The starting design is an 83-residue helical minibinder modelled against the UPF0538 protein C2orf76 homolog from Deuterostomia, possibly a single domain of it.

Starting binder: SHEEVDRLASKVLYELKSALKNGEDWKKVLKREIDIVFKELKSPEDQKEFLELMIFIVENLKNPYFRKNRKDIVKILKEVLNQ

Target: MAAEEATLTVRLIRSFEHRNFKPVVYHGVNLHQTVKEFIIFLKQDVPLRTSLPPPLRNYKYDTLKILHQAHKAKTNELVLGLEDDDTLLLKEDRTLKDSGVASETEIAFFCGEDYKRYKANPISSW

Predicted structure:
């Protein structure tokens, strides 16, 4: 079976409150891999990227959520939209394709516990 | 811990923002706040993480008081990091 490949932008979110994030572009991403496999790959790759500031390389990212790249998403106040978790948080046992990931999709990669805490009190003064 | 480092970074940013806005001696405030943080963060690794996080935050903040003084703030943070 030929792999269906995509170019994805992964938004590494170190801090929701301070809006500390950087995009990383990944080419040739196999969309038939599982979300779990992709998370494992990202956890192994991100620490090796010497072009990233140390606070972004050495953090406990574990959760993926789709940013609506193909549709305009309103993110003026927030680094990541807080709505639609039921559909946009990626489930580890599904493939990227079944999760709605396509070429040019932007996906946020962050610490799930940080996201939960931020959602409970989404304050940004910066 | 990451949570403690994040909390302390937020506190220092708030105090520094207030000093910048009010025309206070922000260099003195920043140095004072770093000293306080280092008393709370005993681990050299956490102290390094704090400074690296502060530099990253300050380099990317939109706030105009931080933009105006960014270079000088980062210089002080890097000087402490290299001690």
């Amino acid at each position: 079976m030929a792999a269906e490949e995509a170019t994805l932008t992964v938004r590494l979110i170190r801090s929701f409150e301070h809006r500390n994030f950087k995009p990383v572009v990944y080419h040739g991403v196999n969309l038939h891999q599982t979300v779990k496999e992709f998370i494992i790959f990202l956890k192994q790759d991100v620490p090796l990227r010497t072009s990233l500031p140390p606070p972004l390389r050495n953090y406990k990212y574990d959760t993926l959520k789709i940013l609506h790249q193909a549709h305009k998403a309103k993110t003026n106040e927030l680094v990541l939209g807080l709505e639609d978790d039921d559909t946009l948080l990626l489930k580890e046992d599904r493939t990227l394709k079944d999760s709605g990931v396509a070429s040019e999709t932007e996906i946020a990669f962050f610490c799930g516990e940080d996201y939960k805490r931020y959602k409970a009190n989404p304050i940004s003064s910066w | 811990s990451h949570e403690e480092v994040d909390r302390l970074a937020s506190k220092v940013l708030y105090e520094l923002k207030s000093a910048l806005k009010n025309g206070e001696d922000w260099k003195k405030v920043l140095k004072r706040e770093i000293d306080i943080v280092f008393k709370e963060l005993k681990s050299p690794e956490d102290q390094k993480e704090f400074l690296e996080l502060m530099i990253f935050i300050v380099e990317n903040l939109k706030n105009p008081y931080f933009r105006k003084n960014r270079k000088d703030i980062v210089k002080i943070l890097k000087e402490v990091l290299n001690q």

Nothing here was measured: all structures and outcomes are computed predictions.

On binder helix 1, Glu3 and Asp6 form salt bridges with target Lys60 and Arg14. Helix 3 lies against target His18, Asn20 and the stretch from Pro53 to Leu56. Binder Leu13, Lys17, Leu61 and Phe66 gather around target Trp126. Each variant is built from the best design so far and compared with it.

## Positions 52 and 57

Binder Glu52 rests on target Pro54 and Pro55, and Ile57 on target His18. What follows from changing glutamate 52 to glutamine and isoleucine 57 to leucine?

The pair is predicted to be tolerated, without gain, and is not kept. Gln52 retains target Pro54, while Leu57 touches target His18 and Asn20. Similar side-chain sizes probably preserve the fit.

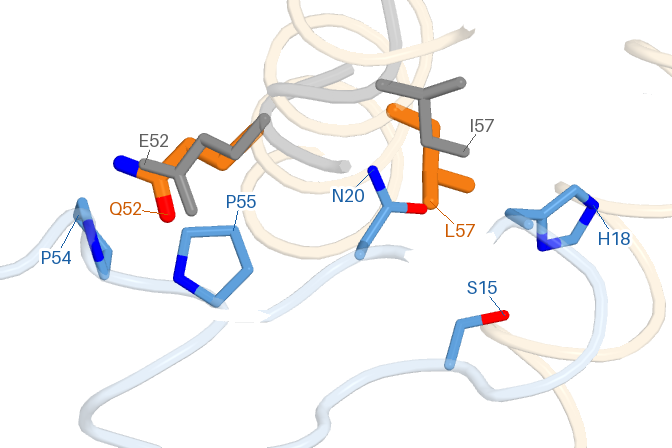
Glutamate 52 to glutamine and isoleucine 57 to leucine near target His18, Asn20 and Pro54, with old side chains gray, new ones orange and target residues blue. In every panel, a dashed line is a polar contact in that particular model; the description keeps to bonds found in a majority of the models.

## Positions 52 and 56

Binder Phe56 lies against target Asn20, Pro53 and Leu56, near Glu52's proline contacts. How does changing glutamate 52 to valine and phenylalanine 56 to threonine fare?

It is predicted to destabilize the complex severely. No reliable pose emerges; perhaps two short, branched side chains cover this patch poorly.

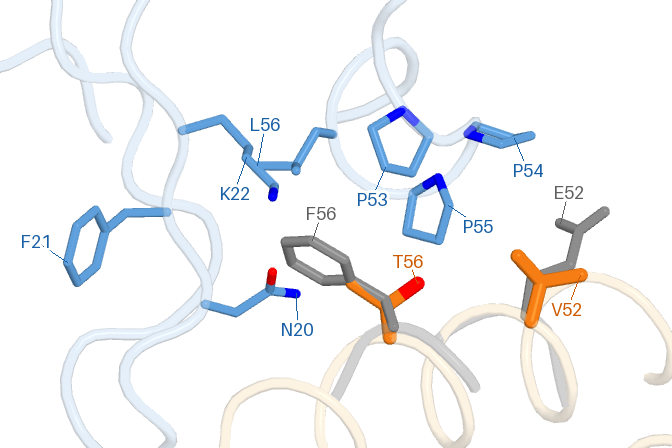
Phenylalanine 56 to threonine and glutamate 52 to valine, with target Asn20 and Pro53 through Leu56.

## Positions 53 and 62

Binder Leu53 contacts target Arg14 and Pro55, while Lys62 sits near the like-charged target Arg19. What about leucine 53 to histidine and lysine 62 to serine?

Performance in silico is about level. His53 keeps only target Arg14, and Ser62 grazes target Trp126. Reduced repulsion might offset lost packing.

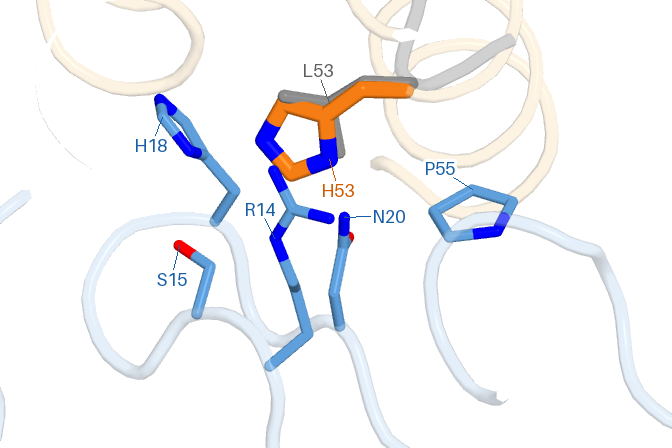
Leucine 53 to histidine beside target Arg14 and Pro55.

## Position 6

Binder Asp6 pairs with target Arg14. What happens on changing aspartate 6 to alanine?

This single replacement is predicted to be highly damaging. The binder can no longer be placed with confidence, suggesting that the salt bridge, which alanine cannot form, is an anchor.

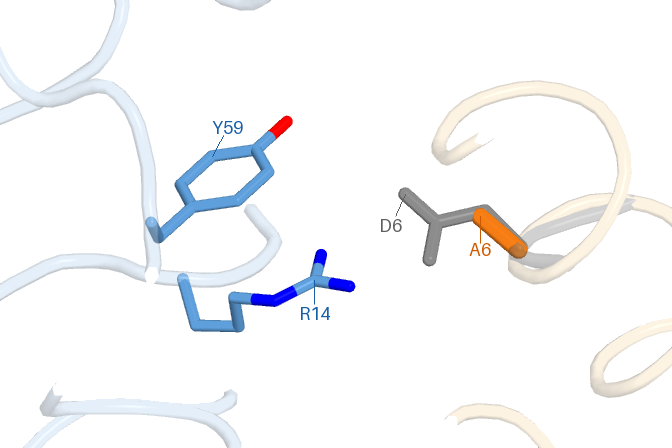
Aspartate 6 to alanine, laid onto the earlier pose, with target Arg14 and Tyr59.

## Positions 3 and 9

Binder Glu3 pairs with target Lys60, and Ala9 has no lasting contact. What comes of glutamate 3 to alanine and alanine 9 to serine?

Predicted stability hardly moves. Neither new residue engages the target, so this salt bridge appears more dispensable than Asp6's.

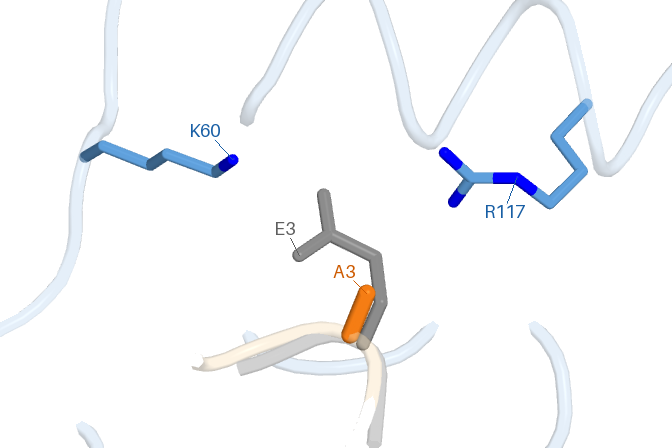
Glutamate 3 to alanine near target Lys60 and Arg117.

## Positions 14 and 61

Binder Tyr14 brushes target Trp126, and Leu61 leans on it. Does changing tyrosine 14 to lysine and leucine 61 to isoleucine matter?

The variant performs about equally in silico. Both new side chains lie against the tryptophan, probably offering comparable hydrocarbon surface.

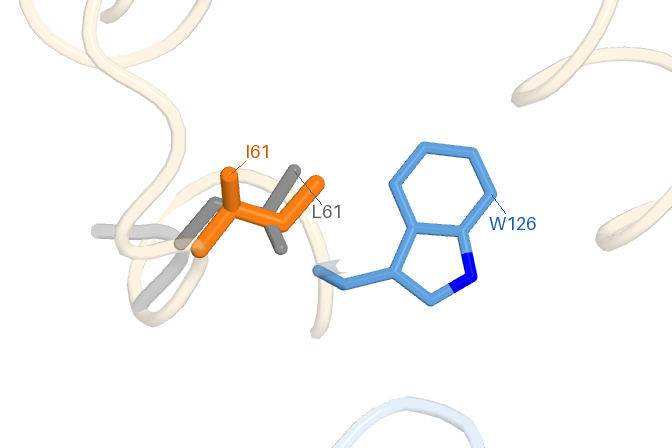
Leucine 61 to isoleucine beside target Trp126.

## Position 17

Binder Lys17 hydrogen-bonds to the backbone of target Ser125 and contacts target Trp126. What does lysine 17 to arginine do?

The replacement is predicted to be tolerated, with no advantage. Arg17 engages the same partners, plausibly because it too is a long hydrogen-bond donor.

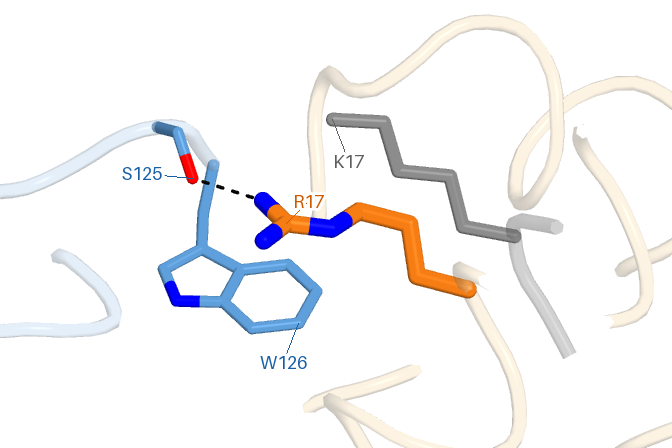
Lysine 17 to arginine with target Ser125 and Trp126.

## Positions 14 and 56

Binder Tyr14 skims target Trp126, and Phe56 covers target Asn20, Pro53 and Leu56. What about tyrosine 14 to valine and phenylalanine 56 to isoleucine?

The predicted effect is neutral. Val14 meets target Trp126 and Ile56 meets target Pro53 and Pro55, so position 56 apparently needs no aromatic ring.

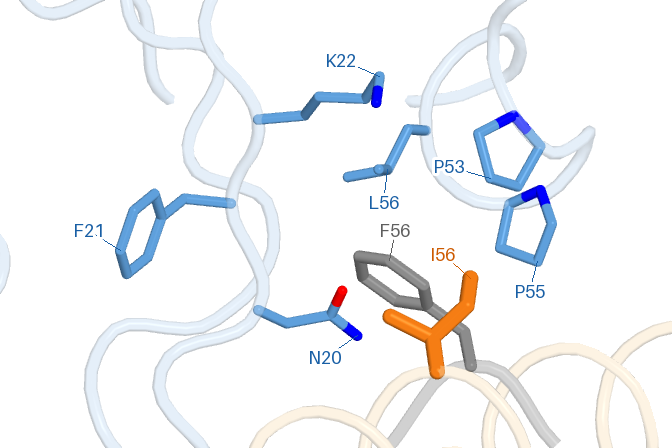
Phenylalanine 56 to isoleucine near target Pro53, Pro55 and Leu56.

## Positions 14 and 60

Binder Tyr14 scarcely reaches target Trp126, and Asn60 has no regular partner. What follows from tyrosine 14 to aspartate and asparagine 60 to glutamine?

Little changes in silico, and the start remains the best design so far. Asp14 stays marginal, while Gln60 hydrogen-bonds to target Asn20 and the backbone of target Phe21. These bonds may merely replace bonds to water.

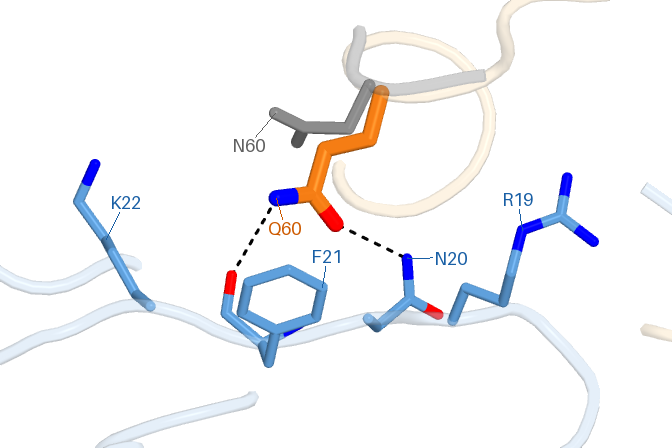
Asparagine 60 to glutamine beside target Asn20 and Phe21.

## Positions 17 and 52

Binder Lys17 engages target Ser125 and Trp126, and Glu52 target Pro54 and Pro55. How do lysine 17 to asparagine and glutamate 52 to arginine fare?

The variant underperforms in silico and has no dependable pose. Shorter reach at 17 or reversed charge at 52 could be responsible.

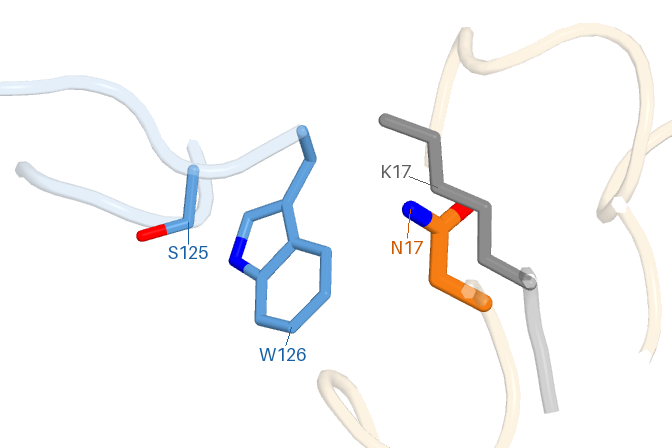
Lysine 17 to asparagine with target Ser125 and Trp126.

## Positions 2 and 14

Binder His2 only brushes target Asn58 and Tyr59, as Tyr14 does target Trp126. What comes of histidine 2 to methionine and tyrosine 14 to arginine?

Together they are predicted to stabilize the complex, and both are carried forward. Met2 settles against target Tyr59, while binder Arg14 stays peripheral. Binder Leu61 also gains target His18, and Asn63 bonds to the backbone of target Ser125. Methionine's flexible, nonpolar chain may help, but neither replacement is tested alone.

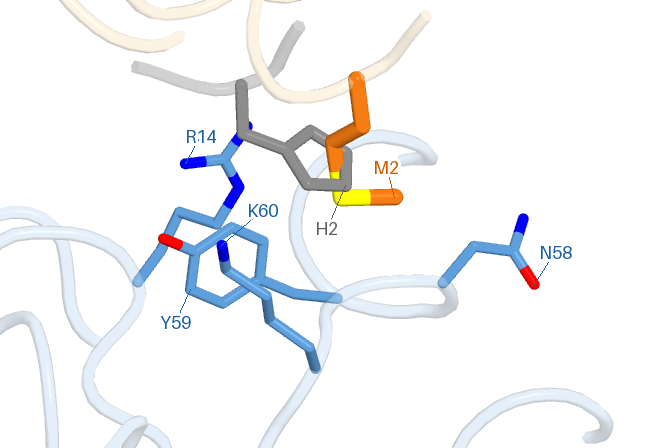
Histidine 2 to methionine near target Asn58 and Tyr59.

## Positions 13 and 57

Binder Leu13 now touches target His18 and Trp126, and Ile57 shares that histidine. What about leucine 13 to tyrosine and isoleucine 57 to glutamate?

The combination is predicted to be damaging. Glu57 hydrogen-bonds to target His18, but Tyr13 hardly contacts target Trp126, and bonds to target Ser125 are lost. Tyrosine may be too bulky here, though the new charge could also contribute.

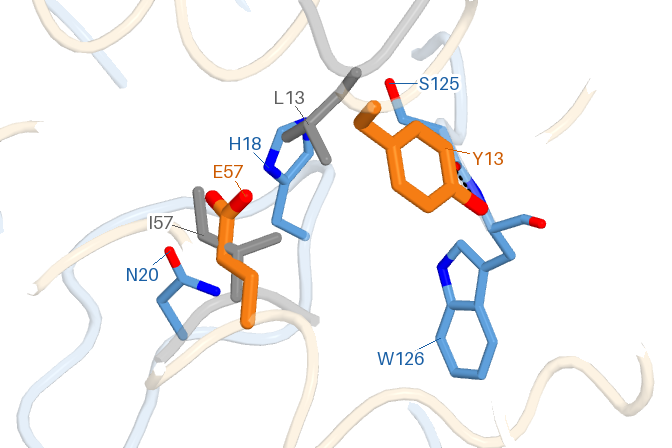
Isoleucine 57 to glutamate and leucine 13 to tyrosine, with target His18 and Trp126.

## Positions 14 and 66

Binder Arg14 grazes target Trp126, while Phe66 presses against it. What happens with arginine 14 to lysine and phenylalanine 66 to leucine?

The variant underperforms badly in silico, leaving no trustworthy pose. Because position 14 accepted lysine earlier, losing the aromatic partner for the tryptophan is the likelier cause.

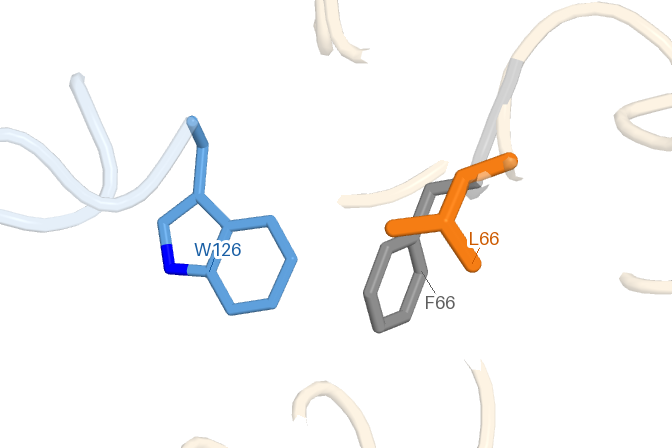
Phenylalanine 66 to leucine beside target Trp126.

## Position 57

Binder Ile57 contacts only target His18. What does isoleucine 57 to threonine do?

It is predicted to be highly advantageous and joins the best design so far. Thr57 keeps the histidine and both touches and hydrogen-bonds to target Asn20. A small side chain with a hydroxyl seems to suit this polar spot.

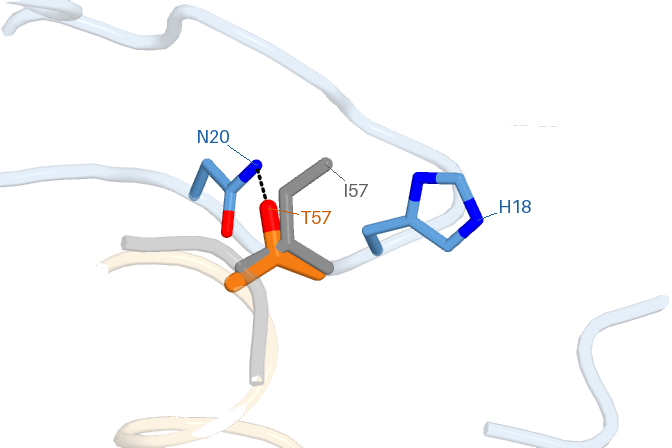
Isoleucine 57 to threonine with target His18 and Asn20.

## Position 57 again

With binder Thr57 touching target His18 and bonded to target Asn20, what follows from threonine 57 to leucine?

The replacement is predicted to destabilize the complex greatly. Leu57 touches both residues but lacks the hydrogen bond, suggesting that contact alone cannot substitute for threonine's polarity or small size.

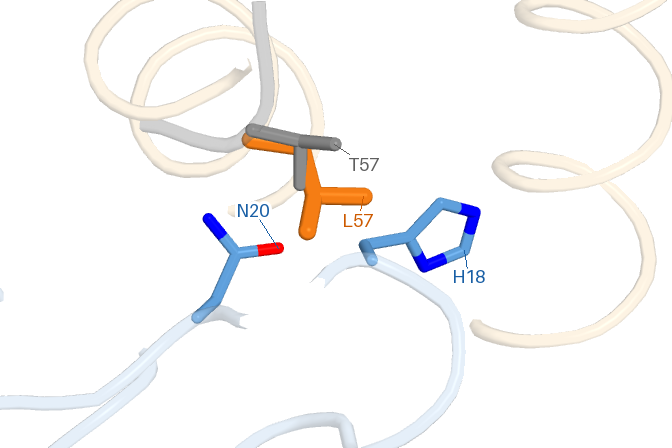
Threonine 57 to leucine with target His18 and Asn20.

## Positions 13 and 52

Binder Leu13 spans target His18 and Trp126, and Glu52 lies on target Pro54 and Pro55. How do leucine 13 to valine and glutamate 52 to aspartate fare?

They are predicted to be very damaging. Asp52 keeps both prolines, but Val13 loses target Trp126, as does binder Lys17. Valine may be too short, although its effect is not isolated.

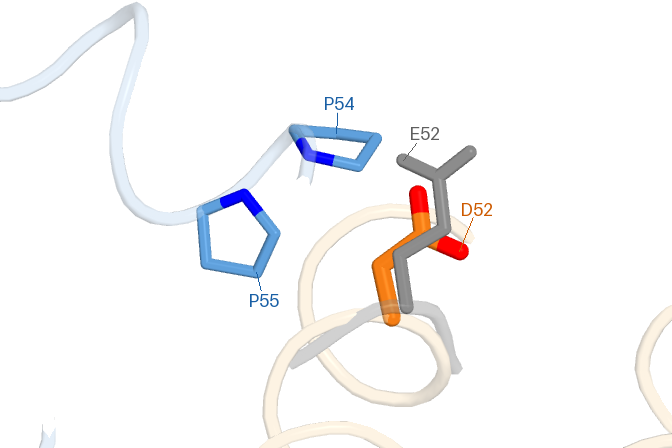
Glutamate 52 to aspartate near target Pro54 and Pro55.

## Positions 57 and 76

Binder Thr57 engages target His18 and Asn20, while Ile76 has no consistent target contact. What about threonine 57 to isoleucine and isoleucine 76 to valine?

In silico, the variant underperforms by a wide margin. Ile57 loses target Asn20, and Val76 remains unengaged. Undoing the threonine replacement probably explains most of this.

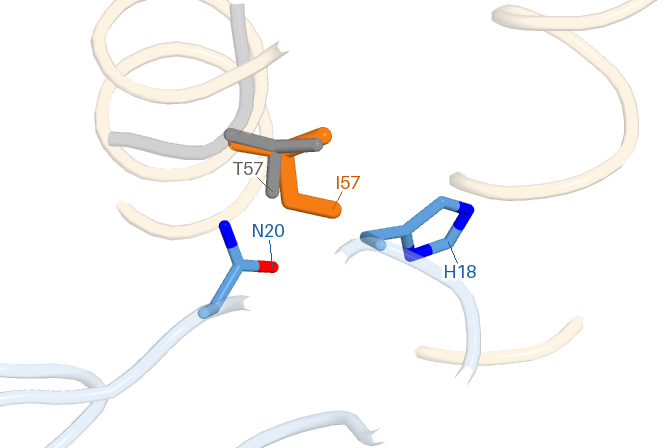
Threonine 57 to isoleucine with target His18 and Asn20.

## Positions 17 and 56

Binder Lys17 meets target Ser125 and Trp126, and Phe56 target Asn20, Pro53 and Leu56. What comes of lysine 17 to arginine and phenylalanine 56 to glutamate?

The variant outperforms the best design so far in silico, and both replacements are kept. Arg17 preserves lysine's contacts, while Glu56 retains target Pro53 and Leu56 and adds a salt bridge to target Lys22. That bridge is a plausible cause, since arginine alone was neutral earlier, but glutamate is never tested alone. Binder Thr57 loses its hydrogen bond, so that bond may not be threonine's whole value.

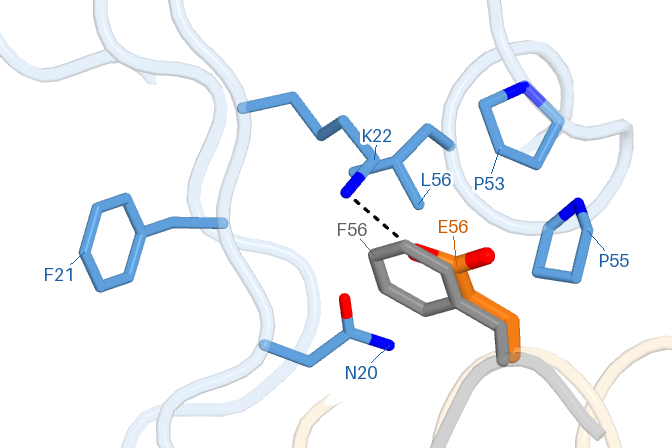
Phenylalanine 56 to glutamate near target Lys22, Pro53 and Leu56.

## Position 17 again

Binder Arg17 bonds to target Ser125 and lies on target Trp126. What does arginine 17 to isoleucine do?

It is predicted to destabilize the complex. Ile17 keeps the tryptophan contact, but its side chain cannot hydrogen-bond, and binder Lys62 loses its backbone bond to target Trp126. Nonpolar contact alone seems insufficient here.

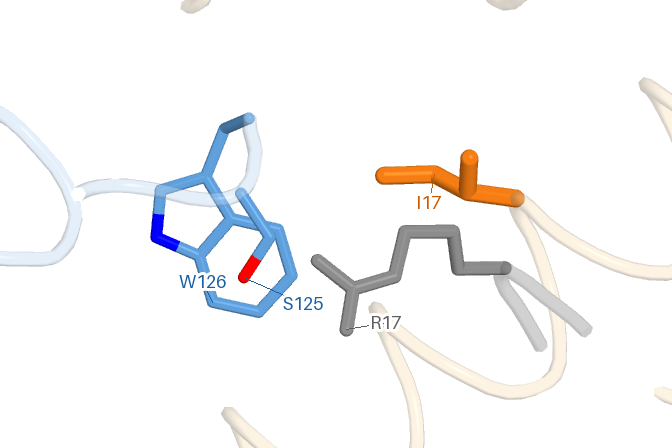
Arginine 17 to isoleucine with target Ser125 and Trp126.

## The resulting design

The overall best design carries histidine 2 to methionine, tyrosine 14 to arginine, lysine 17 to arginine, phenylalanine 56 to glutamate and isoleucine 57 to threonine. It far outperforms the start in silico, and its interface is predicted with confidence.

Final binder: SMEEVDRLASKVLRELRSALKNGEDWKKVLKREIDIVFKELKSPEDQKEFLELMIETVENLKNPYFRKNRKDIVKILKEVLNQ

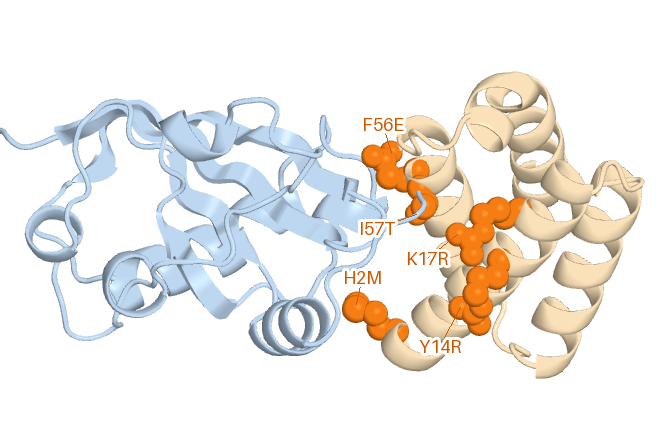
The final complex, with the target pale blue, the binder pale orange and side chains that differ from the start as orange spheres.

The predictions favor an aspartate at binder position 6 facing target Arg14, and a small, polar threonine at 57 beside target His18 and Asn20. Around target Trp126, they favor leucine at binder position 13, a long hydrogen-bond donor at 17, an aliphatic side chain at 61 and probably an aromatic ring at 66. Methionine at 2, against target Tyr59, and glutamate at 56, paired with target Lys22, also look useful, though each arrived with another replacement.

Binder positions 3 and 14 appear permissive. The predictions argue against removing the charge at 6, placing leucine or isoleucine at 57, or making 17 nonpolar. With less certainty, since the replacements came in pairs, they also discourage resizing Leu13, removing the ring at 66, or shortening 52 and 56 together.